The target is TsaE, a bacterial protein that helps make the tRNA modification threonylcarbamoyladenosine, here from an unclassified member of the Verrucomicrobiota. Its binding site joined a loop and strand bearing Phe67, Thr68, Leu69 and Leu70 to a region around Phe88 and an acidic, largely helical stretch from Glu93 to Tyr102.

Target sequence: MPPDFIPSIFYSSSVEETLAIASKIVKSIAARGIISLEGPLGAGKTHFVKGVARALEIDEEVTSPTFTLLQIYGSENNRLYHFDFYRFHEECEAADLGLEDYFAKNLTIIEWGDKFPSLLPPETIRVIITPLENGVRTITLTSEKKIYAPSCS

The starting binder, a 65-residue miniprotein, faced this site with its first and third helices and served as the first reference.

Starting binder: QSEEERKARRKFVERINELLQAGDDDGLEAVLYAAKKDPKKYKNNKILIELAFRFLEEMREAKAQ

Every structure and binding effect described here was computed, and however plausible, none was measured.

## Design 1

The binder received two mutations, arginine 9 to tryptophan and leucine 20 to tyrosine. Arg9 had formed salt bridges with the target's Glu100 and Asp101, while Leu20 lay against its Phe67. Predicted binding became far weaker, and no reliable complex emerged. Either bulky ring may have been hard to accommodate.

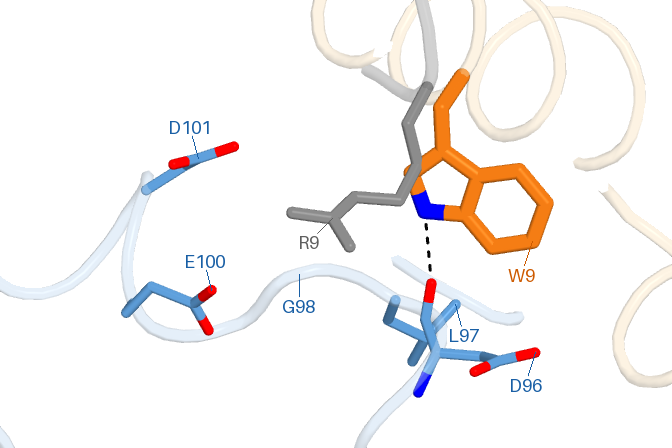
Arginine 9 to tryptophan near target Glu100 and Asp101, with the old side chain gray, the new one orange and target residues blue. Dashes in these pictures mark polar contacts in a single prediction; only those that persist from model to model count as bonds in the text.

## Design 2

Arginine 9 to tyrosine was paired with arginine 54 to phenylalanine. Like Arg9, Arg54 had held a salt bridge, in its case with the target's Glu93. The design was predicted to bind far more weakly and could not be placed with confidence. Removing two positive charges opposite an acidic surface may have been too costly.

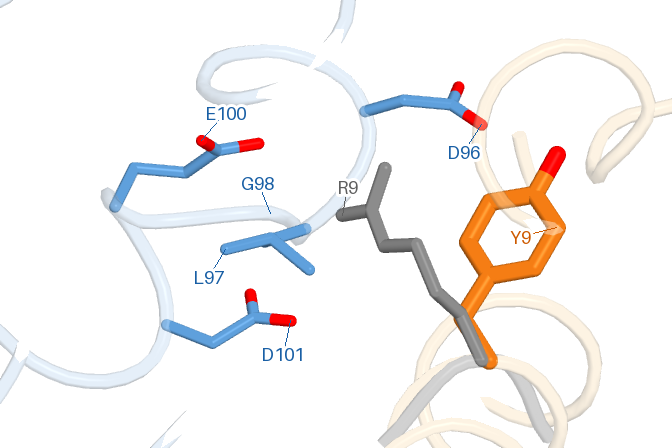
Arginine 9 to tyrosine, overlaid on the earlier pose, near target Glu100 and Asp101.

## Design 3

The mutation was arginine 10 to lysine. Arg10 had touched the target's Tyr102 and paired with its Asp101. Tighter binding was predicted, making this the reference. Lys10 kept only the Tyr102 contact, and the binder's Glu14 gained a hydrogen bond to that tyrosine. These contacts did not clearly explain the gain.

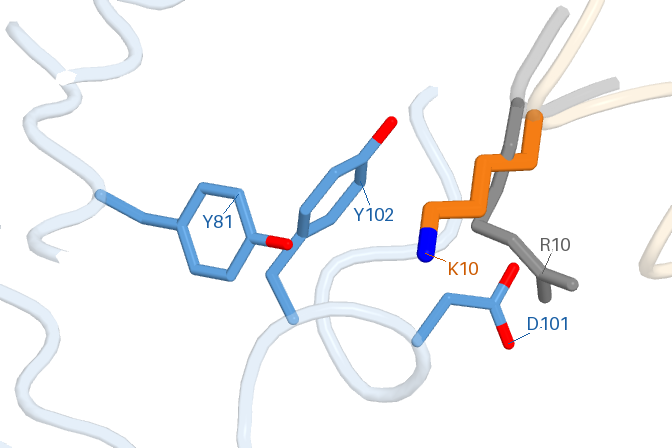
Arginine 10 to lysine near target Asp101 and Tyr102.

## Design 4

Alanine 62 to phenylalanine enlarged a residue that had only grazed the target's Phe67. Predicted binding was essentially unchanged, so the reference stayed. The two rings did meet, but Phe67 already had several binder neighbours and perhaps needed no more.

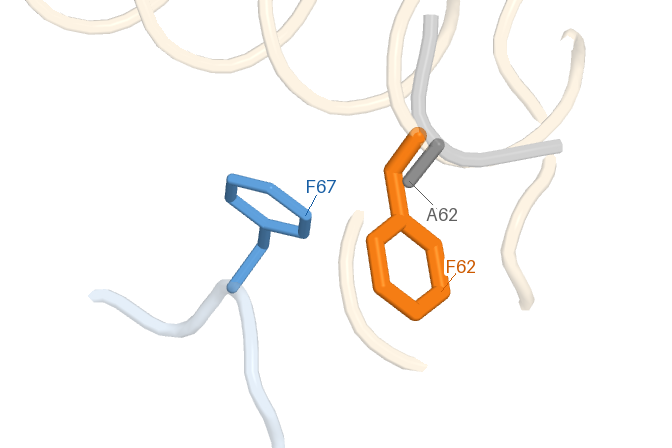
Alanine 62 to phenylalanine beside target Phe67.

## Design 5

Arginine 6 to tyrosine came with leucine 51 to methionine. Arg6 had paired with the target's Asp101, and Leu51 had rested on its Leu69, Phe88 and Glu93. The pair was predicted to bind more weakly. Tyr6 offered Asp101 a hydrogen bond instead of a charge, Met51 missed Leu69, and the binder's Arg9 lost its salt bridges. Any of these could have contributed.

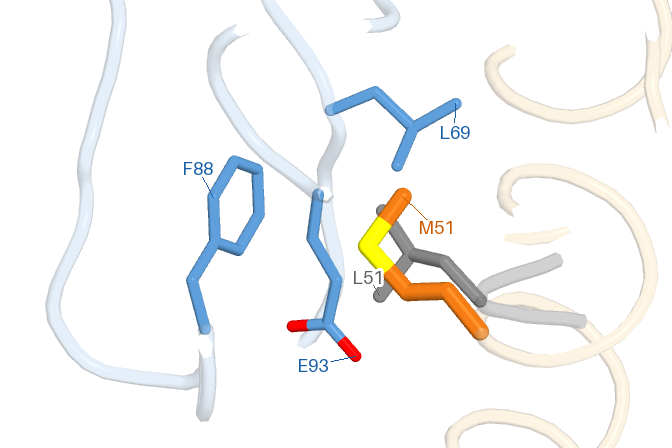
Leucine 51 to methionine among target Leu69, Phe88 and Glu93.

## Design 6

Next came asparagine 17 to serine. Asn17 had hydrogen-bonded to the target's Thr68 and the backbone of Leu69 and Leu70. This design was predicted to bind more tightly and became the reference. Of those bonds, Ser17 kept just the one to Leu70, while the binder's Leu20 reached Thr68. A smaller side chain may have let the helix sit more comfortably against the strand.

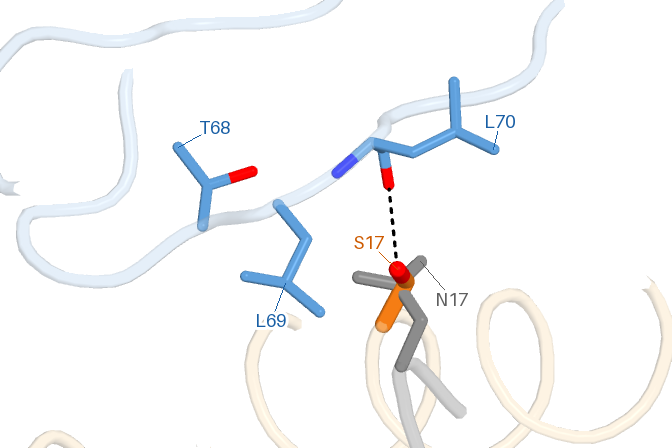
Asparagine 17 to serine beside target Thr68, Leu69 and Leu70.

## Design 7

Alanine 8 to leucine accompanied glutamine 21 to asparagine. Ala8 had no lasting target contact, and Gln21 only brushed the target's Thr63 and Gln71. Predicted binding tightened, and both mutations passed into the new reference. Asn21 met the target's Pro65 and hydrogen-bonded to Thr68 and the Leu70 backbone, whereas Leu8 stayed clear. The shorter amide looked the likelier cause, but neither mutation was tested alone.

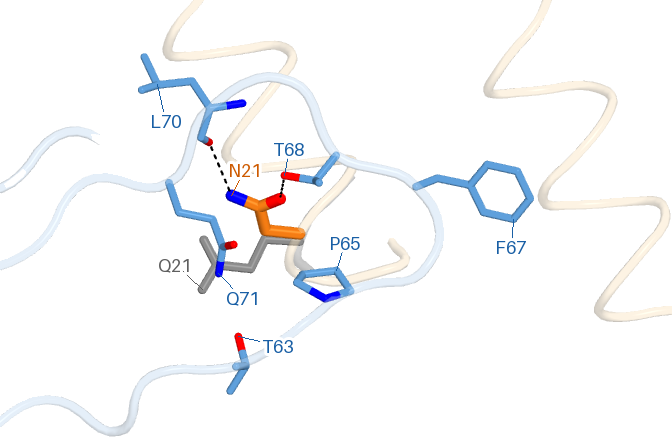
Glutamine 21 to asparagine near target Pro65, Thr68 and Leu70.

## Design 8

Glutamate 14 to arginine was combined with serine 17 to threonine. Glu14 had contacted the target's Ile72 and Tyr102, and Ser17 had bonded to its Leu70 backbone. Weaker binding was predicted. Arg14 found no steady partner, and both Thr17 and the binder's Asn21 lacked the Leu70 bond. Threonine's extra methyl may have crowded the strand, though the arginine could also have been responsible.

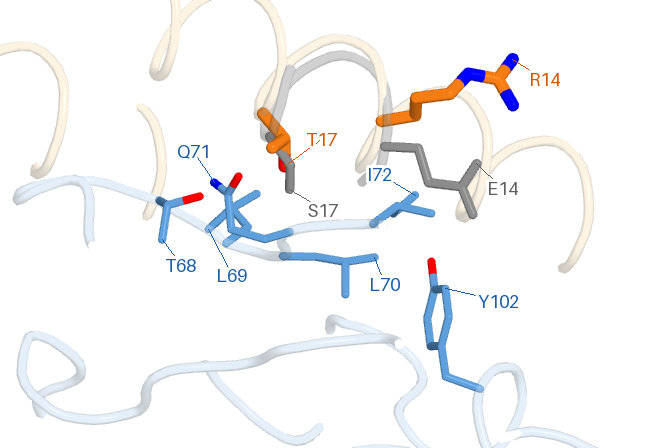
Serine 17 to threonine and glutamate 14 to arginine near target Leu70, Ile72 and Tyr102.

## Design 9

The mutations were leucine 48 to phenylalanine and glutamate 58 to phenylalanine. Leu48 had bonded through its backbone to the target's Asp96, and Glu58 lay against its Phe67. This design was predicted to bind much more weakly. Phe48 reached the target's Leu69 and Leu97, and Phe58 its Arg87, but the binder's Ile16 lost Leu69 and its Leu20 lost Phe67. The rings may have displaced existing packing.

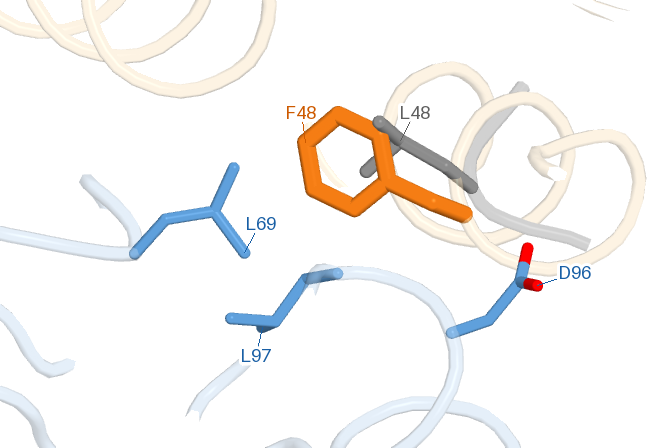
Leucine 48 to phenylalanine near target Leu69, Asp96 and Leu97.

## Design 10

Arginine 9 to lysine altered the partner of the target's Glu100 and Asp101. The binder was predicted to hold about as tightly as the reference, which was retained. Lys9 paired with the target's Asp96 instead, suggesting that this acidic patch offered interchangeable partners.

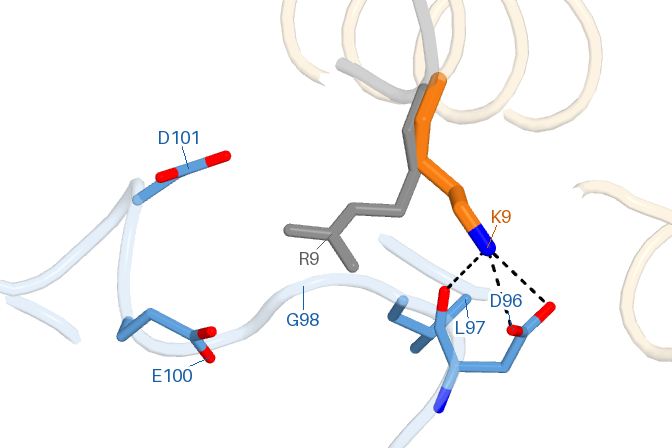
Arginine 9 to lysine near target Asp96, Glu100 and Asp101.

## Design 11

Lysine 10 to arginine restored the original residue where Lys10 had leaned on the target's Tyr102. Predicted binding hardly moved, and lysine was kept. Arg10 added hydrogen bonds to the target's Tyr81 and Asp101 backbone. Lysine's earlier advantage apparently depended on the surrounding sequence.

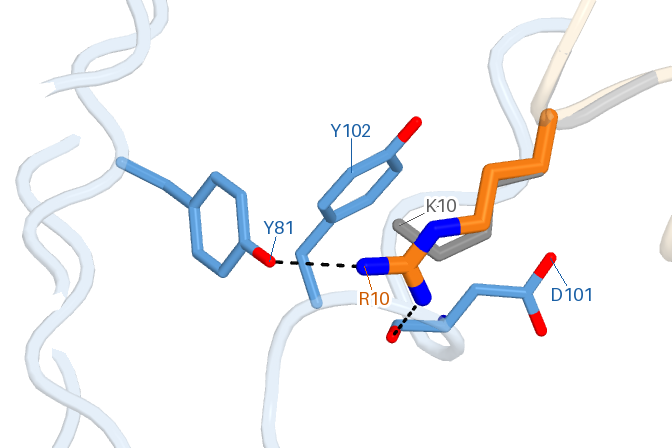
Lysine 10 to arginine near target Tyr81, Asp101 and Tyr102.

## Design 12

Leucine 20 to glutamate replaced a side chain nestled against the target's Phe67 and Leu69. The result was weaker predicted binding. Glu20 touched the target's Thr68 and bonded to the Leu69 backbone, but gave up leucine's packing, and the binder's Asn21 lost its Thr68 bond. A carboxylate probably suited this greasy spot poorly.

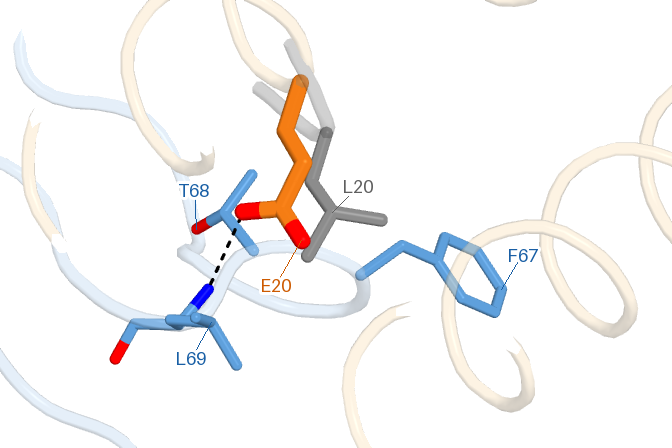
Leucine 20 to glutamate beside target Phe67, Thr68 and Leu69.

## Design 13

Lysine 10 to tyrosine was joined by leucine 48 to arginine. The old residues had touched the target's Tyr102 and Asp96, respectively. Together, the mutations were predicted to weaken binding. Arg48 gained a salt bridge to Asp96 and Tyr10 still met Tyr102, but the binder's Arg9 lost Glu100 and its Glu14 lost Tyr102. The new bridge seemingly could not offset disturbances elsewhere.

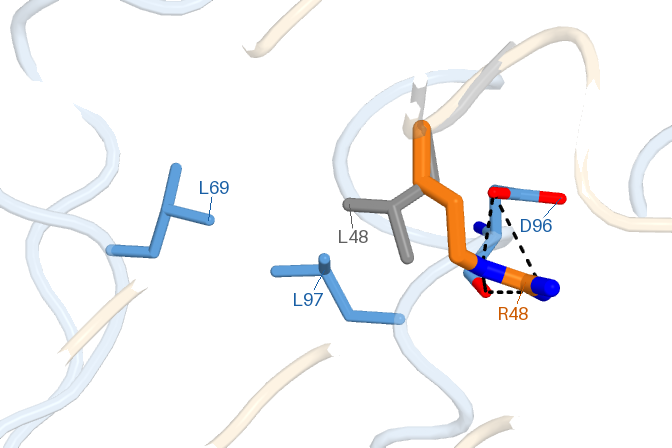
Leucine 48 to arginine near target Leu69, Asp96 and Leu97.

## Design 14

Asparagine 45 to leucine changed a binder loop residue that scarcely reached the target's Asp96. Predicted binding stayed level, as did the reference. Leu45 remained peripheral, which probably explained the indifference, although the binder's Arg9 switched to Asp96.

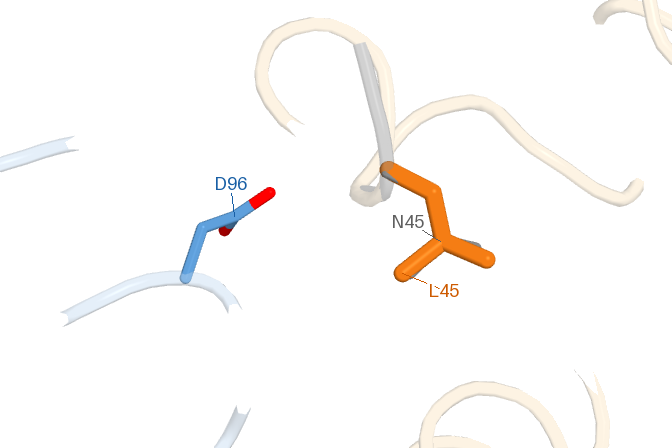
Asparagine 45 to leucine near target Asp96.

## Design 15

Arginine 9 to glutamine removed the charge facing the target's Glu100 and Asp101. No real change in binding was predicted, and arginine stayed. Gln9 bonded to the target's Asp96 backbone. The salt bridges thus seemed dispensable, so lost charge at position 9 alone was unlikely to explain designs 1 and 2.

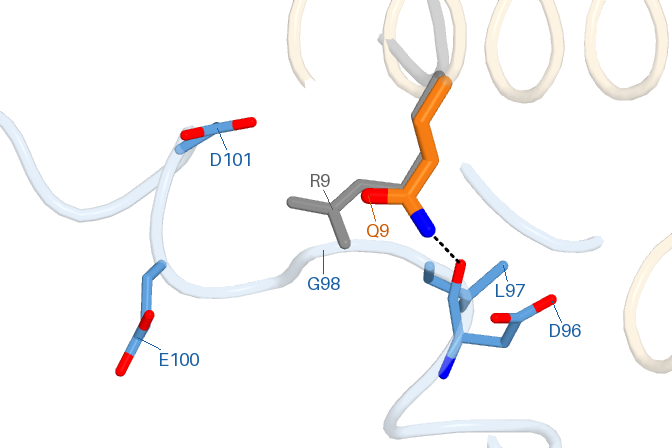
Arginine 9 to glutamine near target Asp96, Glu100 and Asp101.

## Design 16

Isoleucine 47 to asparagine put a polar group where Ile47 had touched the target's Cys92, Glu93 and Asp96. The design was predicted to bind about equally well and was not adopted. Asn47 lost Glu93 but bonded to Asp96 through its backbone, perhaps an even exchange on this polar surface.

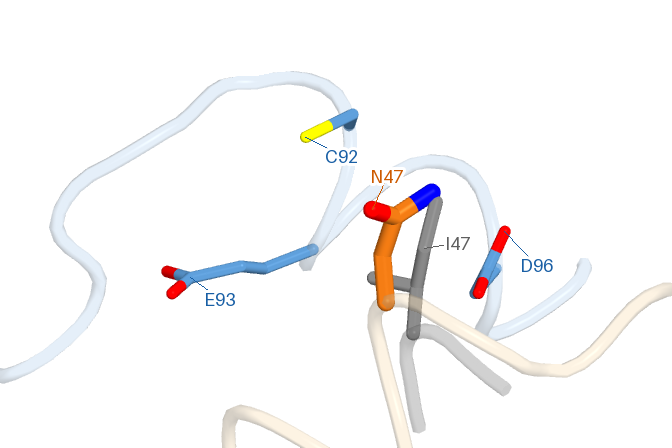
Isoleucine 47 to asparagine near target Cys92, Glu93 and Asp96.

## Design 17

Isoleucine 16 to valine shortened a side chain resting on the target's Leu69. Predicted binding was similar, leaving the reference in place. Val16 hardly reached Leu69, which other binder residues presumably covered well enough.

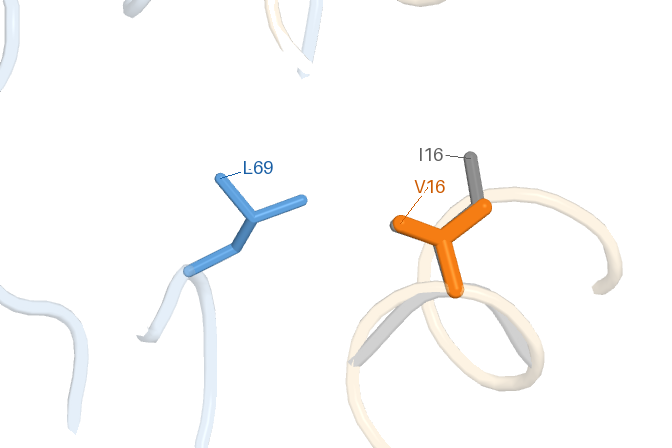
Isoleucine 16 to valine beside target Leu69.

## Design 18

Glutamate 14 to alanine trimmed a residue that had touched the target's Ile72 and hydrogen-bonded to its Tyr102. This made little difference to predicted binding and was not carried forward. Ala14 only skimmed Ile72, suggesting that the Tyr102 bond was expendable.

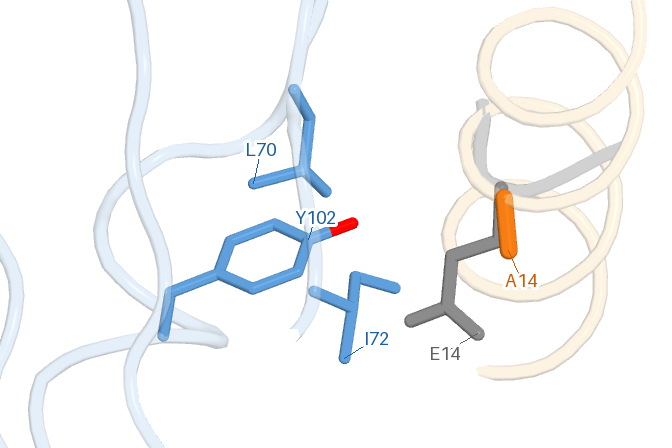
Glutamate 14 to alanine near target Ile72 and Tyr102.

## The final binder

Design 7 was the best overall and was predicted to bind far more tightly than the start, in a confidently modelled complex. It carried alanine 8 to leucine, arginine 10 to lysine, asparagine 17 to serine and glutamine 21 to asparagine.

Final binder: QSEEERKLRKKFVERISELLNAGDDDGLEAVLYAAKKDPKKYKNNKILIELAFRFLEEMREAKAQ

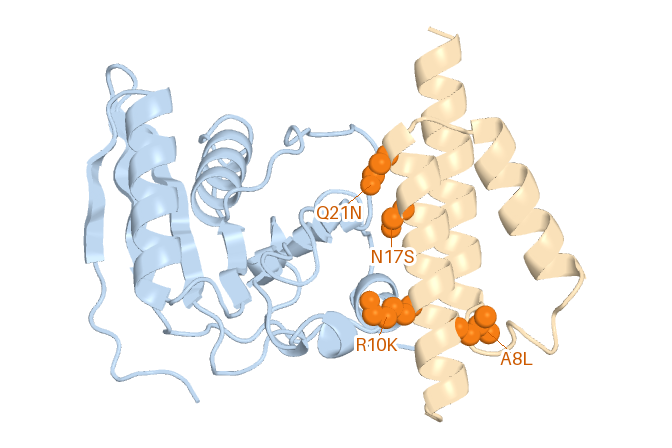
The final complex, with the target pale blue, the binder pale orange and the mutated side chains as orange spheres.

## What the target wants

The predictions favored hydrophobic cover for the target's Phe67, Leu69 and Phe88, supplied by the binder's Leu20, Leu51, Phe55 and Met59, though only position 20 was probed alone. Along the target's Thr68 and Leu70 backbone, they favored compact hydrogen-bonding residues, namely serine at binder position 17 and asparagine at 21.

Facing the acidic stretch, the binder retained Arg6 and Arg54, each replaced only alongside another mutation. Position 9 accepted arginine, lysine or glutamine, and position 10 either basic residue. Positions 14, 16, 45, 47 and 62 each tolerated a substitution.

The predictions argued against glutamate at position 20 and, less conclusively because the mutations came in pairs, against new aromatic rings at 6, 9, 10, 20, 48, 54 and 58, arginine at 14 or 48, threonine at 17 and methionine at 51. Overall, they favored a close fit along the target's loop and strand over added bulk or extra salt bridges.